# A nanobody against a Paenibacillus helix-turn-helix regulator

The surface this nanobody covers is mostly helical, with a short stretch of loop, and mixes hydrophobic side chains with charged ones. It belongs to a helix-turn-helix transcriptional regulator from Paenibacillus, possibly one domain of the full protein. Every structure and binding effect described here is computed rather than measured.

Target sequence: MLSLLVESGPETPTLQRESRAEIYVEQVIDFIEMNFSQKITIEDIAHLIGLNRSYLCSLFKQQMNISIQDYLIRYRMDMAAKMLGSTDLSIGDIARSVGYADPLLFSKMFKKVKGASPKHYRSATALT

Starting nanobody: EVQLVESGGGLVQAGGSLRLSCVASGINYRFYYAAWYRQPPGNERDWVATIGIPLTEYADSVKGRFTVSRDNAKNTLYLQMNSLEPEDTATYYCWDENRKIWGQGTLVTVSS

Computed backbone of the complex, before any changes:
């Protein structure tokens, strides 16, 4: 039975690679969720997972259509947006809480990602 | 070869409620960033809501009336629609932003 021999022979590369790729993507995202408030380098993530940095970057981009770095930025801005809507923390405190030492850089990036300054975003989400 | 299948659409009177579901096929599927869009008859698709990992956002026109949620154990996104208005009549689509796949759509008709 050729199909049974194929199952015991060389792997079906596309299906197994996609399944393994999803696992690695989940590991990157889980690491970001646990560590987003701290300095993160792609090298640190690759080392922890046990993968070559270039391979991890390619695999993540292929699966997620966004780079690891851009995903981290989006995650941080989404966490900041959540804090803006649910706390009275200052913009500077929120910036530091999501891993930005420079509140001006944070505000610029927040506006780029969320479409409004942190102050304006907070005002808009507090209405009702 | 992941497929998204919406359900829960139908005819409802103004003021009523519906819950839409979007089920993803596949074992160990996880939604990361996903959205609901709607296409009113004769119009383009409009963004309704986005659910990401830490944050959910809504279009102004549905804020307070619609709630999006996710059940990863069932590979399902939900859109709870309350206080429906005739202007909410549309085909509703789910969108997996990361995998860039659309569902087939489910029609919601809100009569006055």
């Amino acid at each position: 039975m050729l199909s049974l021999l194929v199952e015991s022979g060389p792997e079906t590369p596309t299906l197994q690679r996609e399944s393994r790729a999803e696992i690695y993507v989940e590991q990157v995202i889980d690491f970001i969720e646990m560590n987003f408030s701290q300095k993160i380098t792609i090298e640190d993530i690759a080392h922890l997972i046990g993968l070559n940095r270039s391979y991890l970057c390619s695999l993540f981009k292929q699966q997620m259509n966004i780079s690891i770095q851009d995903y981290l930025i989006r995650y941080r801005m989404d966490m900041a947006a959540k804090m803006l809507g649910s706390t009275d923390l200052s913009i500077g405190d929120i910036a530091r809480s999501v891993g930005y030492a420079d509140p001006l850089l944070f505000s610029k990036m927040f506006k780029k990602v969320k479409g409004a300054s942190p102050k304006h975003y907070r005002s808009a989400t507090a209405l009702t | 070869e992941v497929q998204l299948v919406e359900s829960g659409g139908g005819l409802v009177q103004a003021g009523g409620s519906l819950r839409l579901s979007c089920v993803a096929s596949g074992i160990n599927y996880r939604f990361y960033y996903a959205a609901w869009y709607r296409q009113p008859p004769g119009n383009e698709r409009d963004w309704v809501a986005t659910i990401g990992i830490p944050l959910t956002e809504y279009a102004d026109s549905v804020k307070g009336r619609f709630t999006v949620s996710r059940d990863n154990a069932k590979n399902t996104l939900y859109l709870q629609m309350n206080s429906l208005e005739p202007e909410d009549t549309a085909t509703y689509y789910c969108w997996d932003e990361n995998r860039k796949i659309w569902g087939q759509g489910t029609l919601v008709t809100v009569s006055s």

Residues are numbered sequentially along each chain, with no antibody numbering scheme. Each step makes replacements in the nanobody and is compared with the reference, the best design so far.

## CDR3 at the target loop

Problem 1. Binder N98 rests against target M64, and its backbone hydrogen-bonds to target N65. Is the N98F variant predicted to hold the target as well as before?

Solution. Yes, and far better, so it becomes the reference. F98 keeps both contacts and adds target I66 and Y71, while binder R99 gains a hydrogen bond to the backbone of target Q63. The ring probably covers a hydrophobic patch that the small, polar asparagine leaves open.

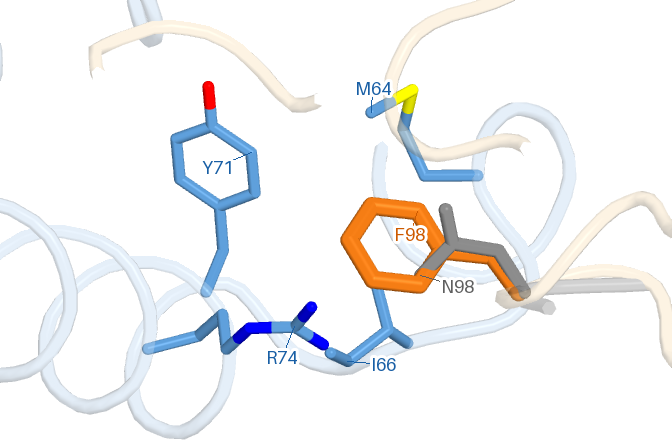
N98F by target M64, I66, Y71 and R74, with the old binder overlaid on the new pose (old side chain gray, new orange, target blue). In every panel, a dashed line is a polar contact in that particular model; some don't hold up in repeat predictions, and the text doesn't count them.

## CDR1, CDR2 and the target helices

Problem 2. Binder N28 touches target E22, and binder L55 lies against target D78 and K82. Suppose N28Y and L55V are present. Is a poorer binder predicted?

Solution. Yes, a far poorer one. Y28 adds target S19 and V55 keeps the leucine's partners, but binder E57 loses its hydrogen bond to target Y121. Either replacement could be responsible.

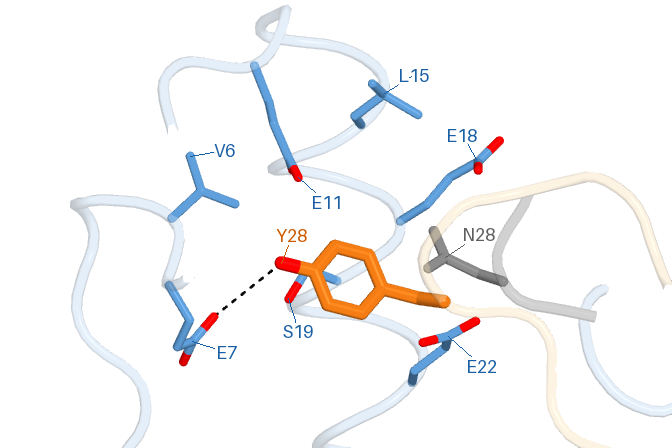
N28Y near target L15, E18, S19 and E22.

Problem 3. Binder I53 packs against target Y75, and binder E97 forms a salt bridge with target R74. What is the predicted binding outcome of I53F with E97D?

Solution. A large reduction. The nanobody finds no reliable placement, so its contacts cannot be read. The bulky ring might crowd the helix, but the two effects cannot be separated.

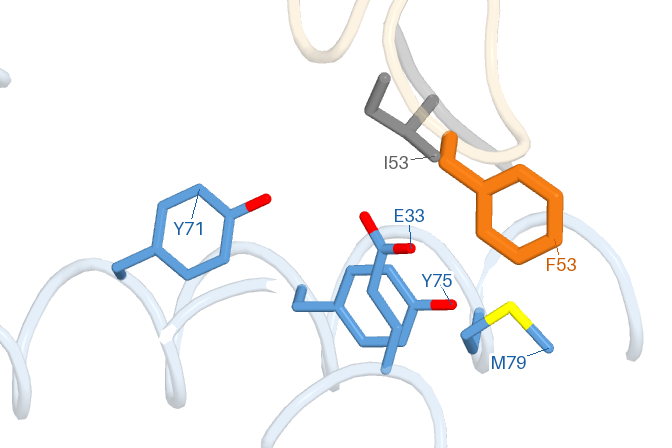
I53F with target E33, Y71, Y75 and M79.

Problem 4. Binder Y32 covers target I29 and M64. Binder Y33 lies along target R74 and D78, hydrogen-bonding to the latter. With Y32F and Y33T, is the modelled hold as good as before?

Solution. No, it is far weaker, and the pose is again uncertain. Removing one tyrosine's hydroxyl and the other's ring may cost both polar anchoring and packing.

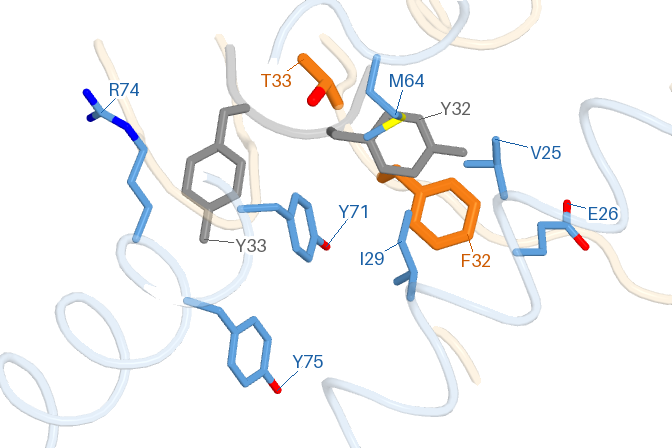
Y32F and Y33T with target I29, M64, Y71 and R74.

Problem 5. Binder E57 pairs with target K114 and hydrogen-bonds to target Y121. Suppose E57K accompanies Y32S, at the tyrosine covering target I29 and M64. Is binding expected to suffer?

Solution. Yes, greatly, and no dependable pose emerges. Serine offers little hydrophobic surface, and a lysine would face a like charge in K114. Either could plausibly unsettle the complex.

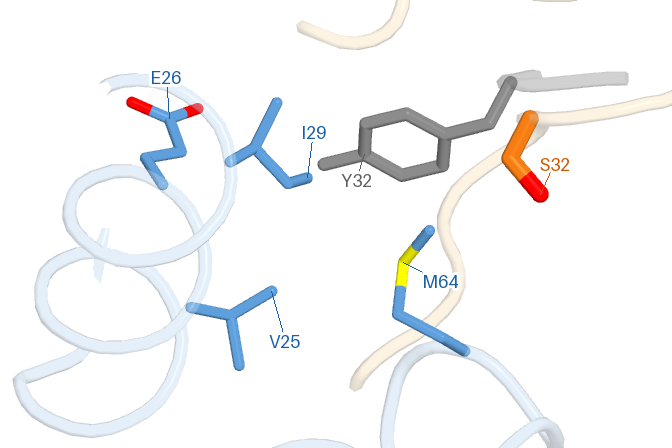
Y32S with target V25, E26, I29 and M64.

## From target Q63 to the helix bearing D78

Problem 6. Binder I27 has no consistent partner, and binder R99 hydrogen-bonds to the backbone of target Q63. What is the computed outcome of I27L with R99S?

Solution. A reduction. L27 only grazes target L15, and S99 only brushes target N65. Serine is probably too short to reach Q63, though the leucine may contribute to the loss.

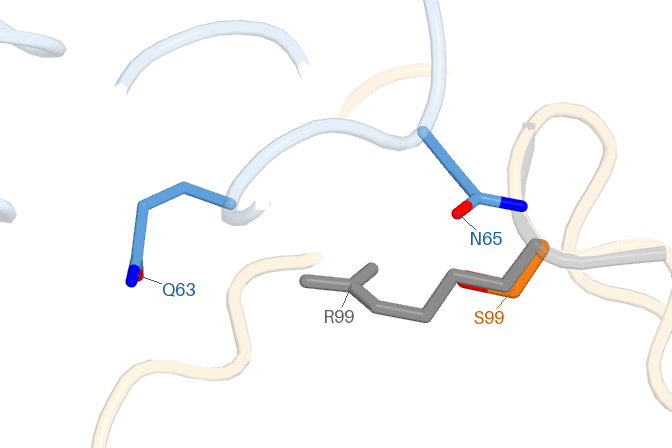
R99S with target Q63 and N65.

Problem 7. Binder P54 sits against target Y75, D78 and M79, with a backbone hydrogen bond to target K82. Binder E97 pairs with target R74. With P54V and E97D, is the predicted hold still as good?

Solution. Yes, and even better, so both enter the reference. The pose shifts. V54 keeps the proline's packing partners, and the backbones of binder V54 and I53 now hydrogen-bond to target D78. D97 retains the salt bridge and binder Y33 bonds to target K114, although binder F98 and R99 lose their bonds to the target loop.

Unlike proline, valine has a backbone NH to offer a carboxylate, which may explain the gain. The step does not isolate that effect, but it shows that E97D, also present in step 3, can be accommodated.

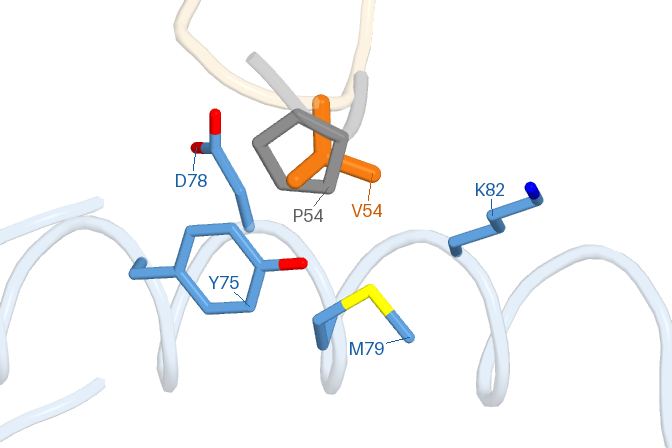
P54V with target Y75, D78, M79 and K82.

Problem 8. Binder Y33 touches target R74 and hydrogen-bonds to target D78 and K114. Binder F98 contacts target M64, I66, Y71 and R74. Would Y33G with F98N make a poorer binder in the model?

Solution. Yes, a far poorer one. G33 has no lasting contact, and N98 makes only hydrogen bonds, to target N65 and R74. The pose moves, and the salt bridges of binder E57 and D97 disappear. Losing two rings probably leaves too little packing to hold the loops in place.

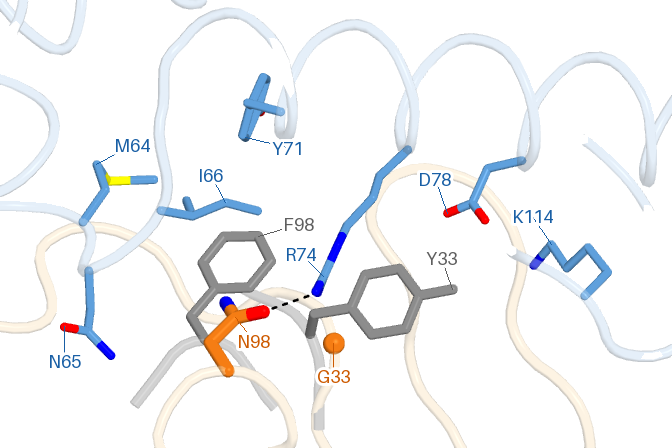
F98N and Y33G with target M64, I66, Y71, R74, D78 and K114.

Problem 9. Binder L55 now touches target A81 and K82, while binder R99 lies against target N65 and hydrogen-bonds to it. What outcome is predicted for L55V with R99K?

Solution. An improvement, and both are carried forward. V55 keeps A81 and K82, and adds packing and a backbone hydrogen bond with target D78. K99 reaches the backbone of target Q63, and binder F98 regains its backbone bond to N65.

The shorter valine may let CDR2 settle closer to the helix, though the credit belongs to the pair. L55V also appears in the losing step 2, with a different companion and reference.

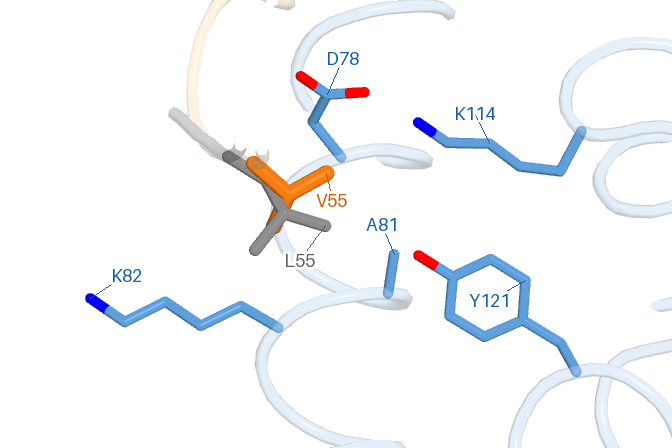
L55V with target D78, A81, K82, K114 and Y121.

## The patch around target M64 and I66

Problem 10. Binder I53 lies against target Y71, R74 and Y75, while binder F98 spans target M64, I66, Y71 and R74. With I53M and F98I, is the expected hold as good as before?

Solution. No, it is weaker. M53 keeps the isoleucine's contacts, but I98 misses Y71, and binder Y33 loses R74. A branched side chain may cover the patch less fully than a flat ring, though the methionine could also matter.

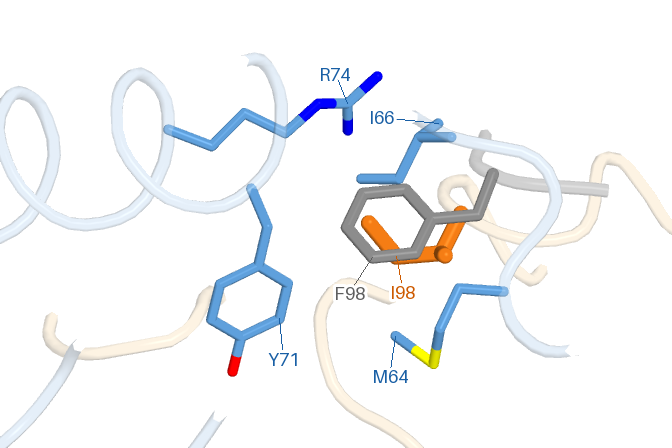
F98I with target M64, I66, Y71 and R74.

Problem 11. Suppose F98Y adds a hydroxyl to the binder ring that contacts target M64, I66, Y71 and R74. Is a poorer binder predicted?

Solution. Yes, a far poorer one. Y98 hydrogen-bonds to target D70 but leaves M64 and Y71, and loses the backbone bond to target N65. The pose shifts, and binder Y32 comes off target I29. The hydroxyl seems to draw the ring toward a polar partner at the expense of packing.

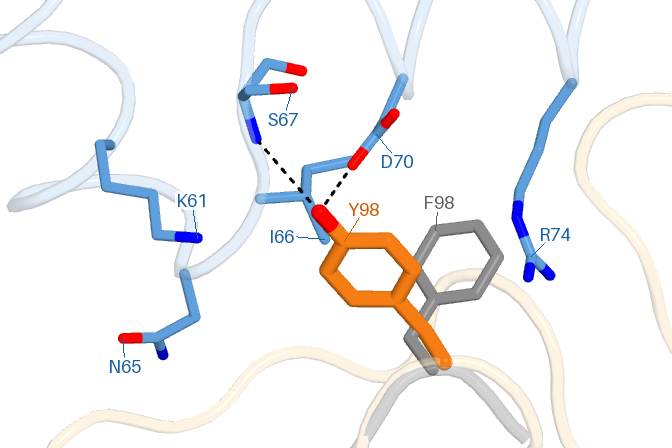
F98Y by target N65, I66, D70 and R74, with the old binder overlaid on the new pose.

Problem 12. Binder R30 skims target E26, and binder Y32 covers target I29 and M64. What is the modelled outcome of R30V with Y32P?

Solution. A reduction. V30 has no regular partner, and P32 keeps only M64. Binder F98 and K99 also lose their bonds to target N65 and Q63, respectively, as K99 turns to N65. Proline probably lacks the tyrosine's reach and may reshape CDR1.

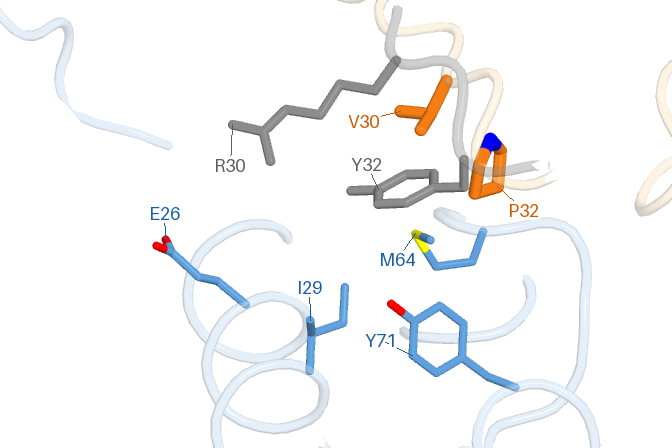
Y32P and R30V with target E26, I29, M64 and Y71.

Problem 13. Binder Y32 and F98 both touch target M64, with target I29 and Y71 among their respective partners. With Y32F and F98H, is the computed hold still as good?

Solution. No, it is far weaker. Both new rings pack only against target I66, and H98 hydrogen-bonds to the backbone of target N65. Histidine may be too polar for the patch, though its effect is not isolated.

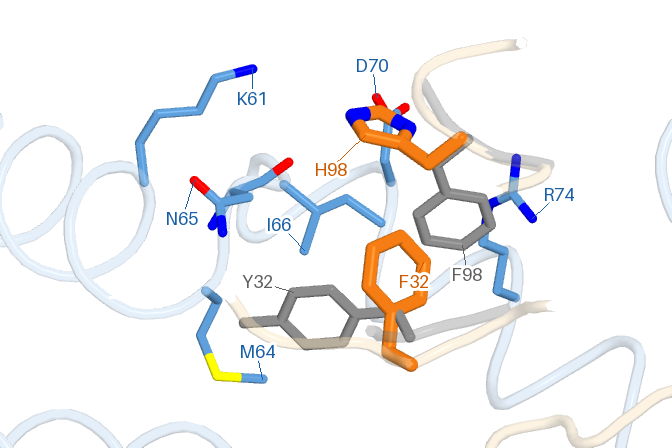
F98H and Y32F by target M64, N65, I66 and R74, with the old binder overlaid on the new pose.

Problem 14. Binder R30 lightly touches target E26, and binder F98 covers the patch from target M64 to Y71. Would R30N with F98L be expected to bind more poorly?

Solution. Yes, far more poorly. N30 makes no stable contact, and L98 keeps target I66 and R74 but misses M64 and Y71. Since R30 contributes little contact, the leucine is the likelier cause, suggesting that hydrophobicity alone is not enough.

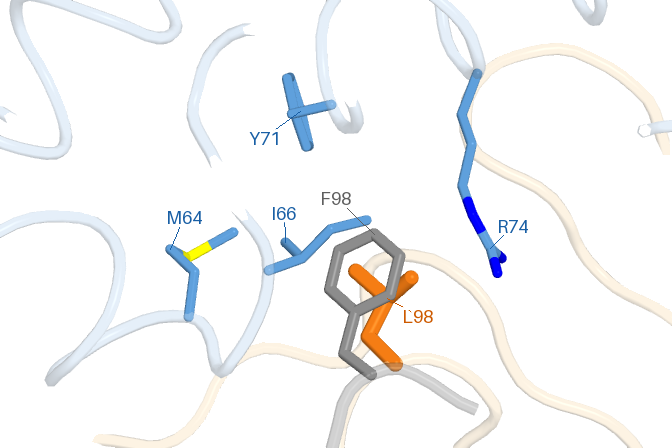
F98L with target M64, I66, Y71 and R74.

Problem 15. Binder V55 sits against target D78, A81 and K82, and binder F98 against target M64, I66, Y71 and R74. What is the predicted outcome of restoring the starting residues with V55L and F98N?

Solution. A large reduction. L55 touches only K82, N98 packs only against M64, and binder E57 loses target K114 and Y121. Both ends of the interface appear to loosen, consistent with steps 1 and 9.

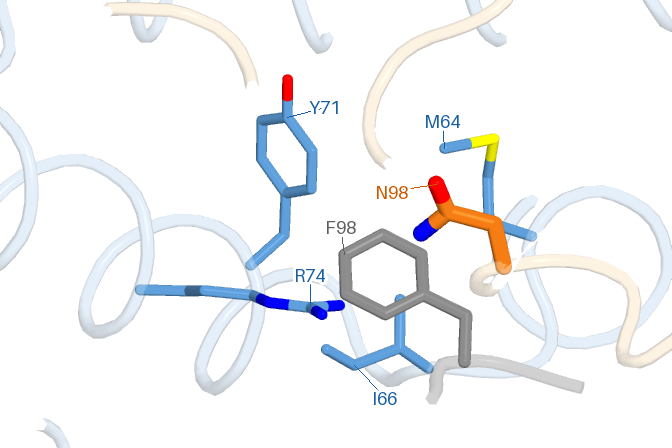
F98N with target M64, I66, Y71 and R74.

## The charged contacts and their neighbors

Problem 16. Binder E57 forms a salt bridge with target K114, and both touches and hydrogen-bonds to target Y121. Is the E57L variant predicted to hold on as well?

Solution. No, it holds less well. L57 still rests on Y121 but makes neither polar bond. As this is a lone replacement, the carboxylate is very likely what the site favors.

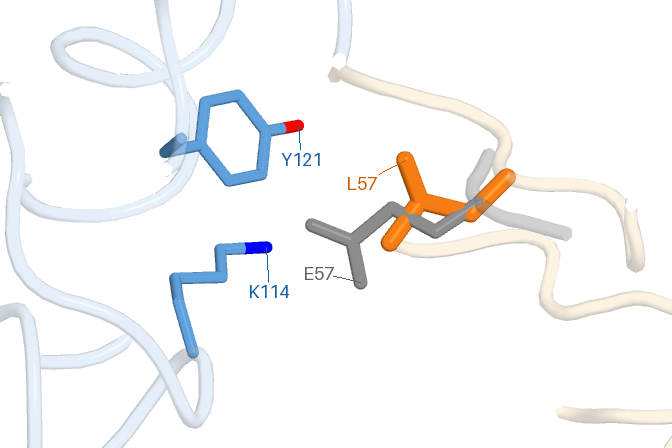
E57L with target K114 and Y121.

Problem 17. Binder Y32 lies on target I29 and M64, and binder D97 pairs with target R74. Suppose Y32F and D97N are present. Does modelled binding decline?

Solution. Yes, it does. F32 keeps both partners and adds target Y71, while N97 makes only a hydrogen bond to R74. The lost charge pairing is a plausible cause, but the missing hydroxyl cannot be excluded.

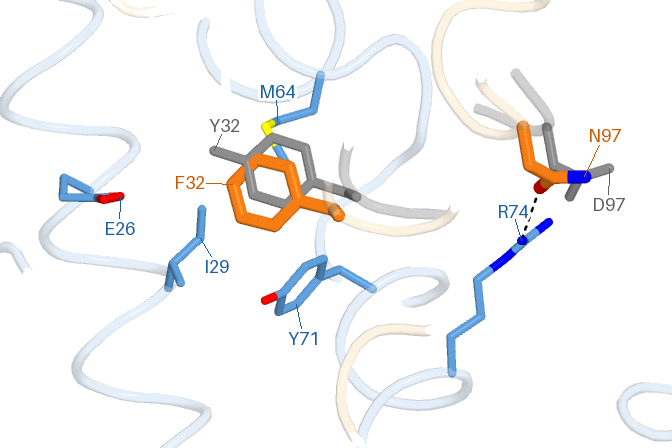
Y32F and D97N with target I29, M64, Y71 and R74.

Problem 18. Binder V54 packs against target Y75, D78, M79 and K82, and binder Y32 against target I29 and M64. What is the expected outcome of Y32M with V54T?

Solution. A large reduction. M32 trades I29 for target Y71. T54 bonds through its backbone to D78 and K82 but packs only against Y75 and M79. Binder V55 loses A81, K82 and its bond to D78. Threonine's hydroxyl may disturb the seating of CDR2, although the methionine could share responsibility.

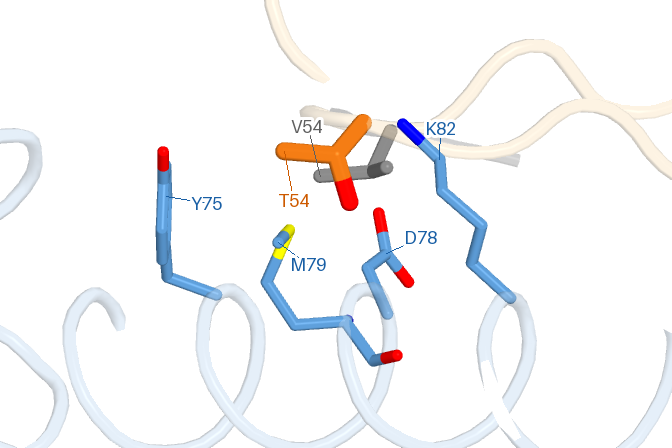
V54T with target Y75, D78, M79 and K82.

## What the target wants

The best design is the reference from step 9, carrying P54V, L55V, E97D, N98F and R99K. It is predicted to bind far better than the start, with a confidently modelled interface.

Final nanobody: EVQLVESGGGLVQAGGSLRLSCVASGINYRFYYAAWYRQPPGNERDWVATIGIVVTEYADSVKGRFTVSRDNAKNTLYLQMNSLEPEDTATYYCWDDFKKIWGQGTLVTVSS

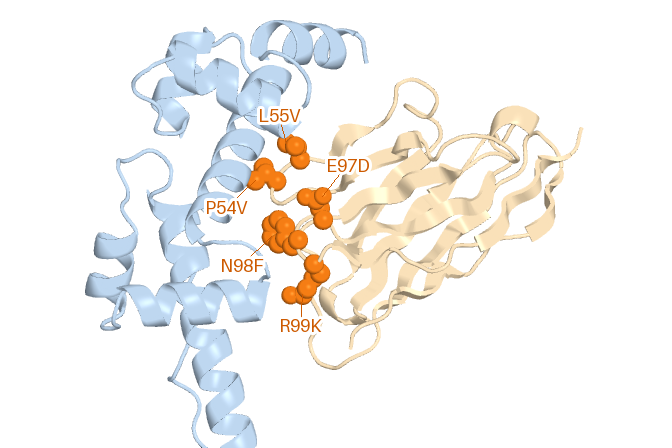
The whole final complex, target pale blue and binder pale orange, with side chains that differ from the start as orange spheres.

The predictions most clearly favor phenylalanine at binder position 98, spanning target M64, I66, Y71 and R74. Designs with smaller, aliphatic or more polar residues there all fare worse. Binder tyrosines 32 and 33 appear worth keeping against target I29, M64 and R74, although neither is replaced alone.

In CDR2, the predictions favor compact hydrophobic residues at 53 to 55, covering the target helix from Y71 to K82 while their backbones bond to D78. They also favor acidic residues at binder 57 and 97, facing target K114 and R74, and a long basic residue at 99 that reaches the backbone of target Q63. They argue against neutralizing those acids, stripping away the aromatic rings, or gaining a hydrogen bond at the cost of hydrophobic packing.